Target, a DUF1289 domain-containing protein from Shewanella (residues unprefixed): MRSLLNEIRRCIPLNLPEASLCGGKCLGCSKKMLEMLDTEVCFWESRLDDEVPGLADLKSLQRLAERTHKILKRNQLV

Starting antibody Fv (heavy-chain residues marked H: and light-chain residues L:, numbered sequentially along each chain): VH: QVQLVQSGAEVKKPGASVKVSCRASGYTFTDHGISWVRQAPGQGLEWMGWIGTDTGFTDYSQKLQGRVTMTTDTSTNTVYMELRTLQSDDTAVYYCARETDLEPTPDGYEEDMVWGQGTTVTVSS VL: DVVMTQSPLSLPVTLGQPASISCRSSQSLVNRDGDTYLNWFQQGPGQSPRRLIYKVSNRASGVPDRFSGSGSGTDFTLKISRVEAEDVGVYYCMQESRLPPTFGGGTKVEIK

Predicted starting complex, target first:
């Protein structure tokens, strides 16, 4: 889980300025996906010392990261 | 038809490395992660690690951390598992398995887990 | 790591008779999402494992209805209502609620 979280932060721009997201069609989908992914990333980063995640939690987070990356790529933000 | 086809049997000496391939077909490769599981002769199953096939992100069993590397090639729909510094107790059948989607999508149901045919790796001097 | 303990280790059965396999975990398998990620696998002689049951009680696609799973928390059971010749092999429980996923030691089902 920790290595997955680090790779997400390295590969996906969770901190994109809102101005970059407001410039056209369907950029709202990118904002929503980045917010959802950031929420899950922050949740696990705060809890890994006290909770052992399951494989389902890995798969869920990776799937969310994958969907986010696909939408950002479509919108030319990555 | 979903299939996972693995590379052939290997005989290795202690200290060598082995790289087993697992070629997927019959589905969208990047939609499912791949786990690797091994089985020593006459023994049970041991999970080795998992790789997300879209991102290439991995999670390895702590027992094998530092000795195992899993990679993907999306152009050939293939996952590789490399195990380094082989010892005799690494003798096993190595399986790749397509993981099920455990979280529903808007249109998804949980799909079947699919296993490769297994790859026998023998480590002997 | 979560330890999965199966019993019995060997289960000789007569064709057409019921079979029951127990699996216990060293920790609760209830995940933070409320689901319990306990699977059952069958491995026939010389074959790859096949998943029979996922999330305690759900049969995988193509699995006959003579297979059923039950249990909760740390105590789980696989039942075969009438054993057929094709049911021989080793049965494993496996948890994926706590990384790393871990398997039970297996139960060998054989026809006596």
């Amino acid at each position: 889980m920790r290595s997955l979280l680090n790779e997400i932060r390295r590969c996906i721009p969770l901190n994109l300025p809102e101005a970059s997201l407001c410039g056209g069609k369907c950029l709202g989908c990118s904002k929503k996906m980045l917010e959802m992914l950031d929420t899950e990333v922050c949740f696990w980063e705060s809890r890994l010392d006290d909770e052992v995640p399951g494989l389902a939690d890995l798969k869920s987070l990776q799937r969310l990261a994958e969907r986010t990356h696909k939408i950002l790529k479509r919108n030319q933000l990555v | 038809q979903v299939q996972l086809v693995q590379s052939g049997a290997e005989v290795k000496k202690p200290g060598a490395s082995v790289k087993v391939s697992c070629r997927a077909s019959g589905y969208t490769f990047t939609d499912h992660g791949i786990s690797w599981v091994r089985q020593a002769p006459g023994q049970g199953l041991e999970w080795m690690g998992w790789i997300g096939t879209d991102t290439g992100f991995t999670d390895y069993s702590q027992k094998l951390q530092g000795r195992v590397t899993m990679t993907t090639d999306t152009s050939t729909n293939t996952v590789y598992m490399e195990l380094r510094t082989l010892q005799s107790d690494d003798t096993a059948v190595y399986y790749c398995a397509r993981e099920t989607d455990l979280e529903p999508t808007p249109d998804g149901y949980e799909e079947d887990m699919v296993w490769g045919q297994g790859t026998t790796v023998t480590v002997s001097s | 790591d979560v330890v999965m303990t199966q019993s019995p280790l060997s289960l000789p059965v007569t064709l057409g008779q019921p079979a029951s396999i127990s699996c216990r975990s060293s920790q609760s398998l209830v995940n933070r999402d409320g689901d319990t990620y306990l699977n059952w696998f069958q491995q026939g002689p010389g074959q790859s494992p096949r998943r029979l049951i996922y999330k305690v009680s759900n049969r995988a696609s193509g699995v006959p209805d003579r297979f059923s799973g039950s249990g909760s928390g740390t105590d789980f059971t696989l039942k075969i209502s009438r054993v057929e010749a094709e049911d021989v092999g080793v049965y494993y429980c496996m948890q994926e609620s706590r990384l790393p996923p871990t398997f039970g030691g297996g139960t060998k089902v054989e026809i006596k």

All structures and outcomes were computed, not measured, with each effect judged by comparing predicted interfaces.

## Variant 1: H:Phe57→Ile

H:Phe57, in CDR-H2, lay against the target's Leu4, Glu7, Ile8 and Cys11. Under H:Phe57→Ile, predicted affinity held steady, and the starting design remained the reference. Isoleucine touched Ser3, Leu4 and Glu7 but did not reach Ile8 or Cys11, and H:Thr58 lost its backbone hydrogen bond to Ser3. Partial coverage of this helix was apparently enough at this stage.

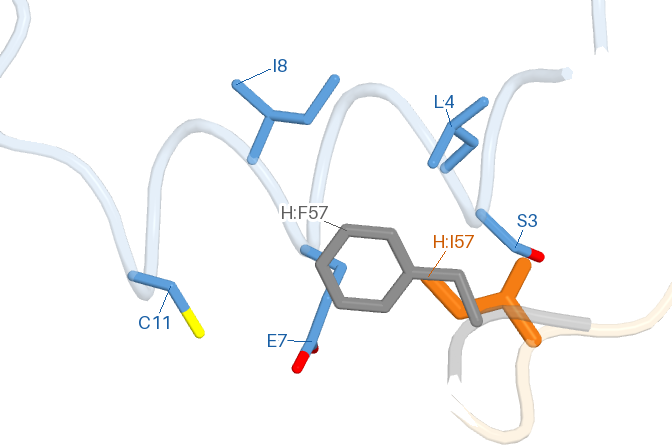
H:Phe57→Ile beside Ser3, Leu4, Glu7, Ile8 and Cys11, with the old side chain gray, the new one orange and target residues blue. Dashes in these pictures mark polar contacts in a single prediction; the discussion ignores those that don't recur across predictions.

## Variant 2: L:Leu99→Phe

L:Leu99, in CDR-L3, made a backbone hydrogen bond with Pro53 and nestled against Pro53, Gly54, Leu55 and Leu58. The L:Leu99→Phe mutant looked like a step backward in the prediction and was dropped. The complex could not be modelled with confidence, so its contacts were unknown. A rigid aromatic ring may have been too bulky for a spot so close to the target's backbone.

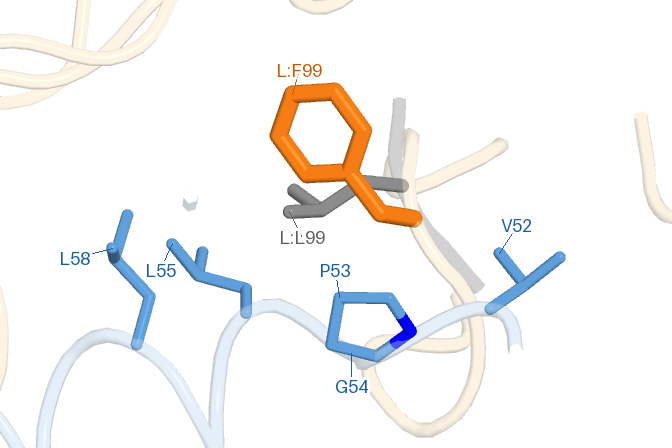
L:Leu99→Phe with target residues Val52, Pro53, Gly54, Leu55 and Leu58.

## Variant 3: H:Asp54→Asn

H:Asp54, in CDR-H2, rested against Glu66, putting like charges close together. Checked in silico, H:Asp54→Asn looked like a wash and was not kept. The neutral amide stayed against Glu66 and hydrogen-bonded to it, while H:Phe57 lost touch with Cys11. Either the repulsion had cost little, or that loss offset its relief.

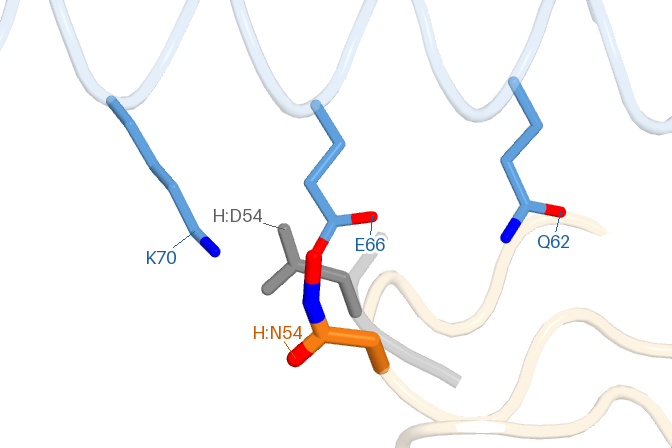
H:Asp54→Asn near Gln62, Glu66 and Lys70.

## Variant 4: H:Asp59→Ser

H:Asp59, in CDR-H2, hydrogen-bonded to the backbone of Met1 and leaned on Leu58. H:Asp59→Ser was predicted to be affinity-neutral, leaving the reference unchanged. The shorter serine only grazed Leu58, and both the Met1 bond and the bond from H:Thr58 to Ser3 disappeared. These links to the target's N-terminus probably contributed little.

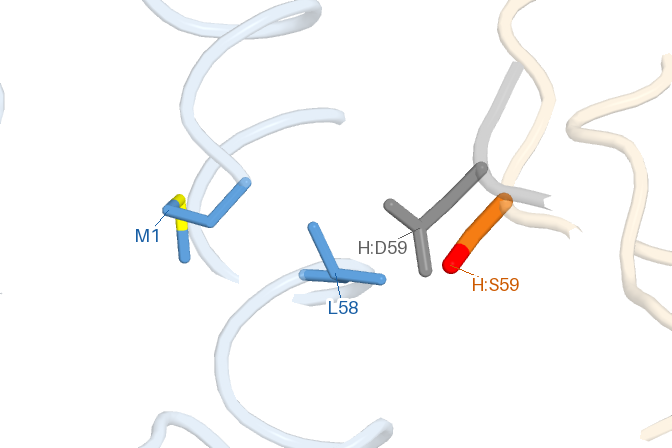
H:Asp59→Ser with Met1 and Leu58.

## Variant 5: L:Pro101→Trp

L:Pro101, in CDR-L3, sat against Leu55. L:Pro101→Trp weakened predicted binding and was discarded. No reliable arrangement of the complex emerged. Tryptophan may have crowded Leu55, or the loop may have needed proline's rigidity to hold its shape.

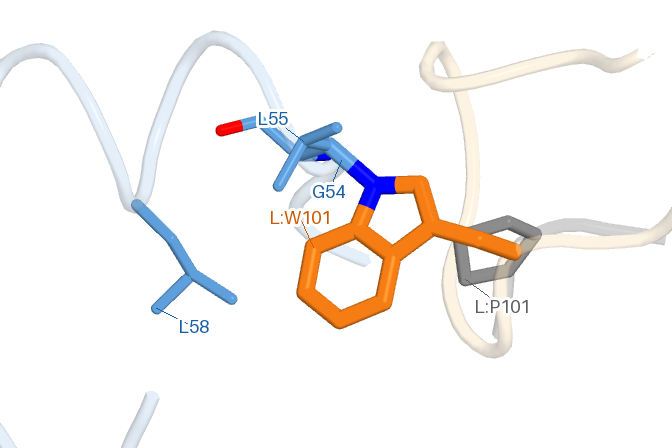
L:Pro101→Trp with Gly54, Leu55 and Leu58.

## Variant 6: L:Tyr37→Trp

L:Tyr37, in CDR-L1, covered Ala56. Under L:Tyr37→Trp, modelled affinity stayed about level, so tyrosine was retained. Tryptophan covered the same alanine, while L:Asn31 lost its hydrogen bond to Asp57 and L:Arg32 its contact with Trp44. The small methyl group of Ala56 presumably offered little extra surface for a larger ring.

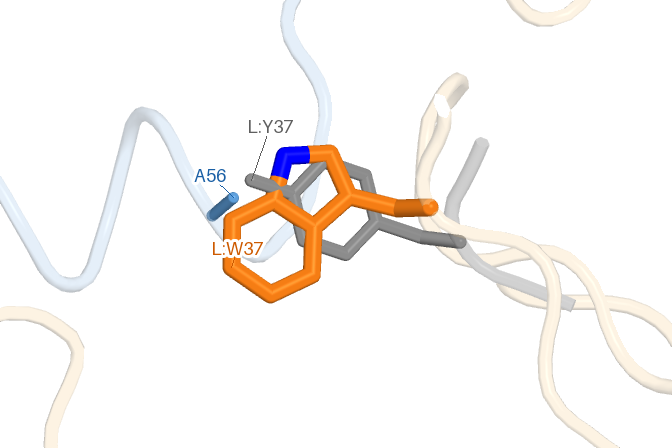
L:Tyr37→Trp beside Ala56.

## Variant 7: H:Thr105→Tyr

H:Thr105, in CDR-H3, had no consistent contact with the target. The H:Thr105→Tyr mutant looked no better or worse in the model and was not carried forward. Tyrosine found no lasting partner either, probably because the position lay outside the interface. H:Thr100 lost its backbone bond to Lys59 and H:Leu102 its contact with Ala56, at no evident cost.

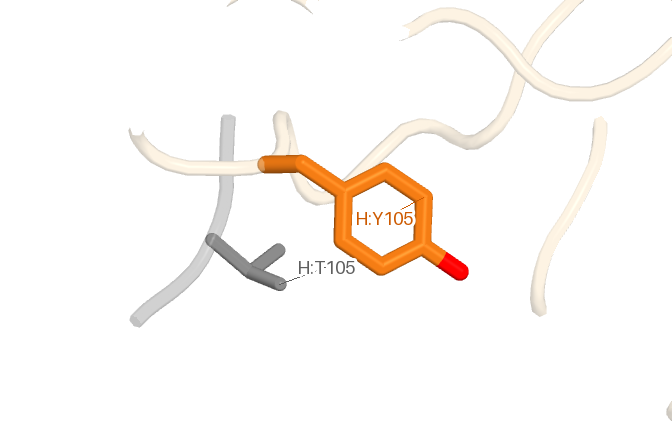
H:Thr105→Tyr, with the old binder laid onto the new pose and no target residue close enough to draw.

## Variant 8: H:Trp50→Leu

H:Trp50, in CDR-H2, pressed against Leu55 and Gln62. In silico, H:Trp50→Leu looked like a major upgrade, and it became the reference. Leucine met Leu58, Lys59 and Gln62, while the framework residue H:Trp47 reached Leu55. Lys70 gained a hydrogen bond from H:Thr30 and a salt bridge from H:Asp31. The losses included the salt bridge from L:Arg32 to Glu40 and the backbone bond from H:Thr100 to Lys59.

Such widespread changes suggested that the target had reseated. The bulky indole may have held its helix away, whereas a smaller side chain that was still nonpolar let it settle.

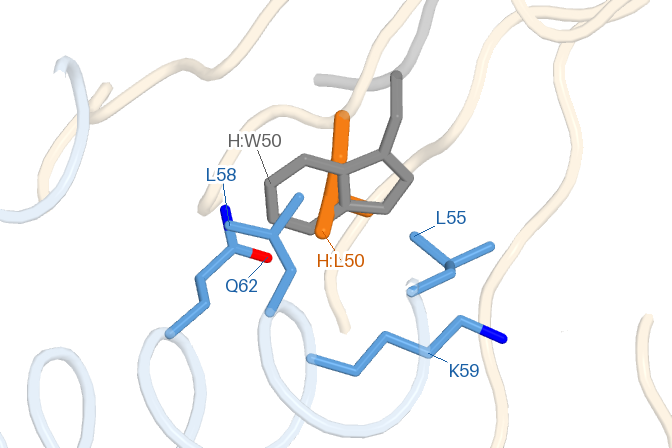
H:Trp50→Leu among Leu55, Leu58, Lys59 and Gln62.

## Variant 9: H:Gly52→Lys

H:Gly52, in CDR-H2, only brushed Gln62 and Glu66. H:Gly52→Lys was predicted to be strongly affinity-reducing and was set aside. Lysine lay against Gln62 without forming a salt bridge to Glu66. H:Phe57 picked up contact with Gln62 and L:Arg32 regained Glu40, but the bonds to Lys70 and the contact of H:Trp47 with Leu55 vanished. A long side chain here probably undid the close approach that glycine had allowed.

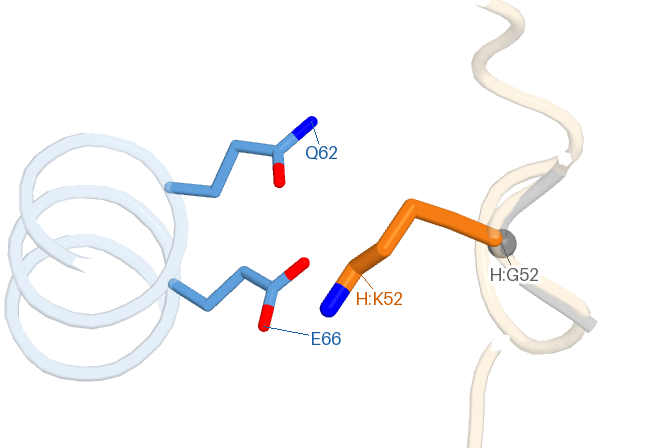
H:Gly52→Lys near Gln62 and Glu66, with the old binder laid onto the new pose.

## Variant 10: H:Asp101→Glu and L:Ser97→Thr

H:Asp101, in CDR-H3, formed a salt bridge with Arg63, and L:Ser97, in CDR-L3, skimmed Val52, Pro53 and Gly54. Together, H:Asp101→Glu and L:Ser97→Thr improved predicted binding, and both entered the reference. L:Thr97 made a backbone hydrogen bond with Gly54, while H:Glu101 held no stable contact in this model. Elsewhere, H:Trp47 left Leu55, H:Asp54 lost a hydrogen bond to His69, and L:Arg32 left Phe43.

The branched threonine may have steadied its loop against the target's backbone. Neither edit was tested alone, however, so the gain could not be assigned to either.

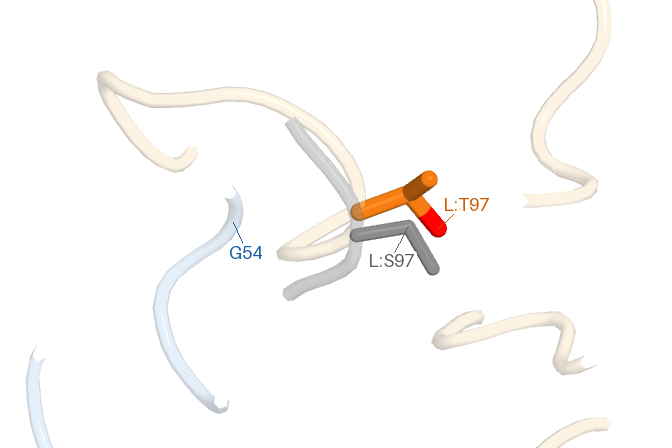
L:Ser97→Thr beside Gly54.

## Variant 11: H:Leu50→Asn

H:Leu50 was in contact with Leu58 and Gln62. Under H:Leu50→Asn, predicted affinity fell sharply, so leucine stayed. Asparagine still touched Leu58 and hydrogen-bonded to Gln62, and new links formed from H:Asp54 to Lys70 and from H:Asp59 to Ser3. However, H:Asp54 and H:Thr55 lost their hydrogen bonds to Glu66. Being smaller than tryptophan was apparently not enough: the position also seemed to need a nonpolar surface beside Leu58.

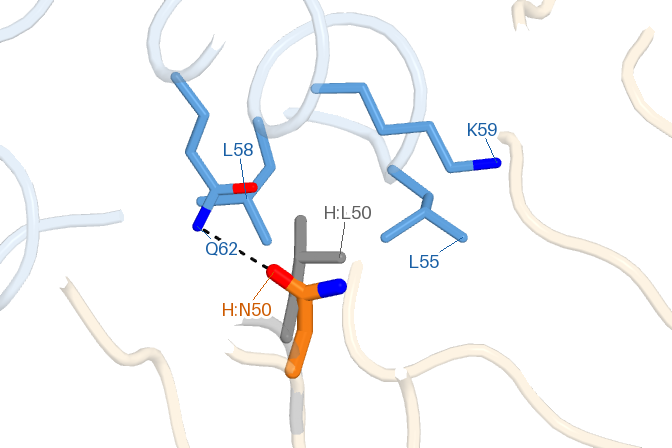
H:Leu50→Asn among Leu55, Leu58, Lys59 and Gln62.

## Variant 12: L:Glu96→Arg

L:Glu96, in CDR-L3, touched Leu55 and shared a backbone hydrogen bond with it. The L:Glu96→Arg mutant looked like a long step backward in the prediction and was dropped. Arginine preserved the Leu55 contacts but brought a positive charge close to Lys59, and H:Thr55 lost its backbone bond to Glu66. Repulsion from Lys59 was the likeliest cause.

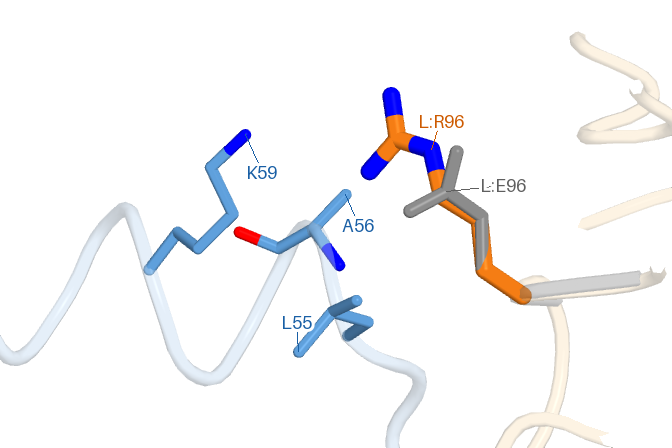
L:Glu96→Arg with Leu55, Ala56 and Lys59.

## Variant 13: H:Phe57→Leu

In this reference, H:Phe57 spanned Leu4, Glu7, Ile8, Cys11, Ile12 and Ala65, with a backbone hydrogen bond to Gln62. Checked in silico, H:Phe57→Leu looked like a downgrade and was not kept. Leucine retained Leu4, Glu7 and the backbone bond but gave up the rest, and H:Thr58 lost its bond to Ser3. Isoleucine had been tolerated in the starting design, where the ring covered less. Now that the ring bridged two helices, a smaller side chain probably had more to lose.

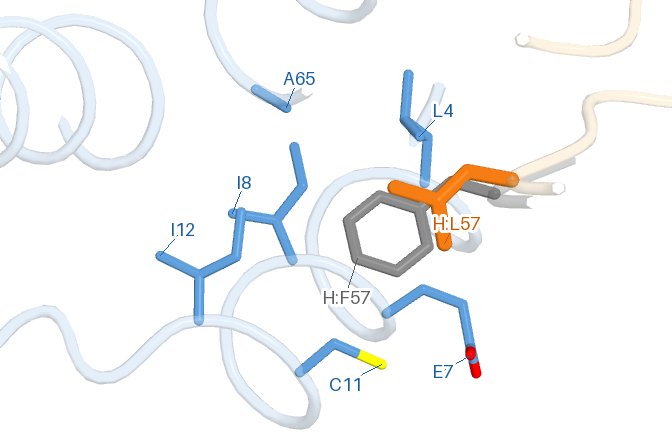
H:Phe57→Leu with Leu4, Glu7, Ile8, Cys11, Ile12 and Ala65.

## Variant 14: H:Thr55→Lys

H:Thr55, in CDR-H2, touched Glu66 and His69 and hydrogen-bonded to Glu66 through both backbone and side chain. H:Thr55→Lys was predicted to be affinity-enhancing and became the reference. Lysine gave up the side-chain bond, kept the backbone one and stretched along Cys11 and His69. H:Gly56 and H:Phe57 gained backbone bonds to Glu66, and H:Phe57 also settled against it, though H:Thr58 lost its bond to Ser3. No salt bridge appeared at the lysine, so the benefit probably came from its long aliphatic stem and the loop's closer hold on Glu66.

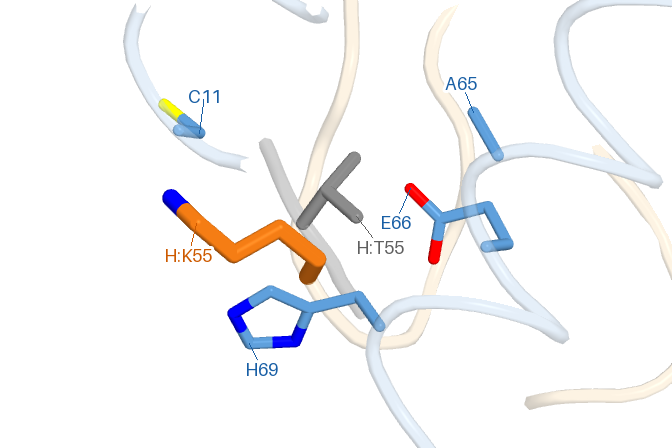
H:Thr55→Lys with Cys11, Ala65, Glu66 and His69.

## Variant 15: H:Thr105→Arg

H:Thr105 still had no regular partner on the target. H:Thr105→Arg had essentially no effect on predicted binding, and the reference stood. Like tyrosine, arginine made no lasting contact, and H:Thr100 again lost its backbone bond to Lys59. The position was probably too remote for size or charge to matter.

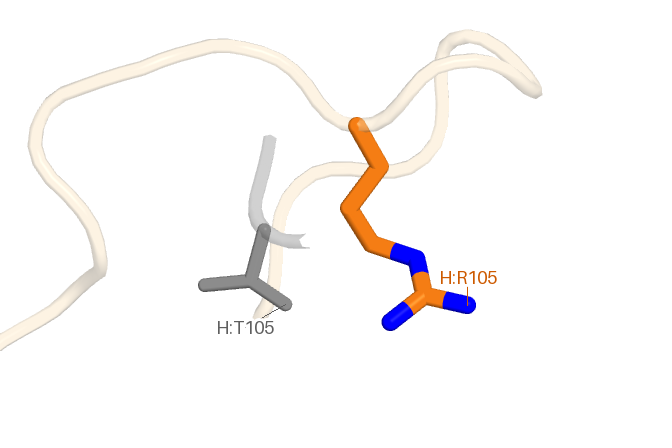
H:Thr105→Arg, with the old binder laid onto the new pose and no target residue within drawing range.

## Best design and what the predictions favored

The best design was variant 14, carrying H:Trp50→Leu, H:Thr55→Lys, H:Asp101→Glu and L:Ser97→Thr. Its interface was modelled with confidence, and its predicted binding was far better than that of the starting design.

Final sequence: VH: QVQLVQSGAEVKKPGASVKVSCRASGYTFTDHGISWVRQAPGQGLEWMGLIGTDKGFTDYSQKLQGRVTMTTDTSTNTVYMELRTLQSDDTAVYYCARETELEPTPDGYEEDMVWGQGTTVTVSS VL: DVVMTQSPLSLPVTLGQPASISCRSSQSLVNRDGDTYLNWFQQGPGQSPRRLIYKVSNRASGVPDRFSGSGSGTDFTLKISRVEAEDVGVYYCMQETRLPPTFGGGTKVEIK

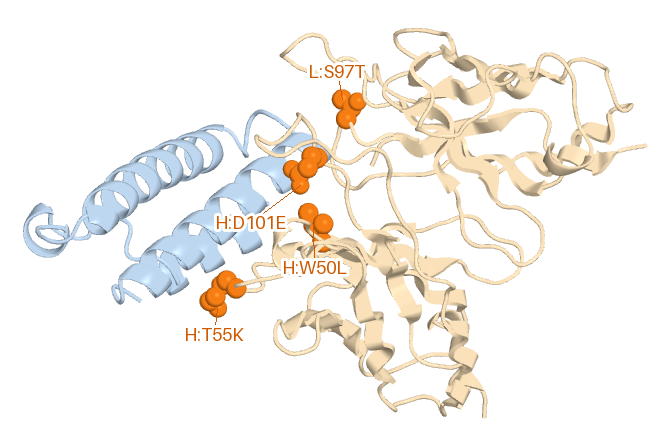
The whole final complex, with the target pale blue, the binder pale orange and the side chains that differ from the start as orange spheres.

In CDR-H2, the predictions favored a medium-sized nonpolar residue at H:50, against Leu58, Lys59 and Gln62, and glycine at H:52. They also favored a long side chain at H:55, along Cys11 and His69, and an aromatic ring at H:57, across Leu4, Ile8, Cys11, Ile12 and Ala65. The backbone of this loop gripped Glu66.

In CDR-L3, they favored compact L:Leu99 and L:Pro101 around Leu55, with backbone hydrogen bonds from L:Glu96, L:Thr97 and L:Leu99 to the stretch from Pro53 to Leu55. Acidic residues suited the target's basic patch: in the final model, H:Glu99 paired with Lys59 and H:Glu101 with Arg63, although the latter bridge had been absent when that edit was introduced.

The edits tried at H:54, H:59, H:105 and L:37 made little difference. The predictions argued against bulk at H:52, L:99 and L:101, tryptophan or a polar amide at H:50, a smaller side chain at H:57 once the ring was fully engaged, and positive charge at L:96 beside Lys59.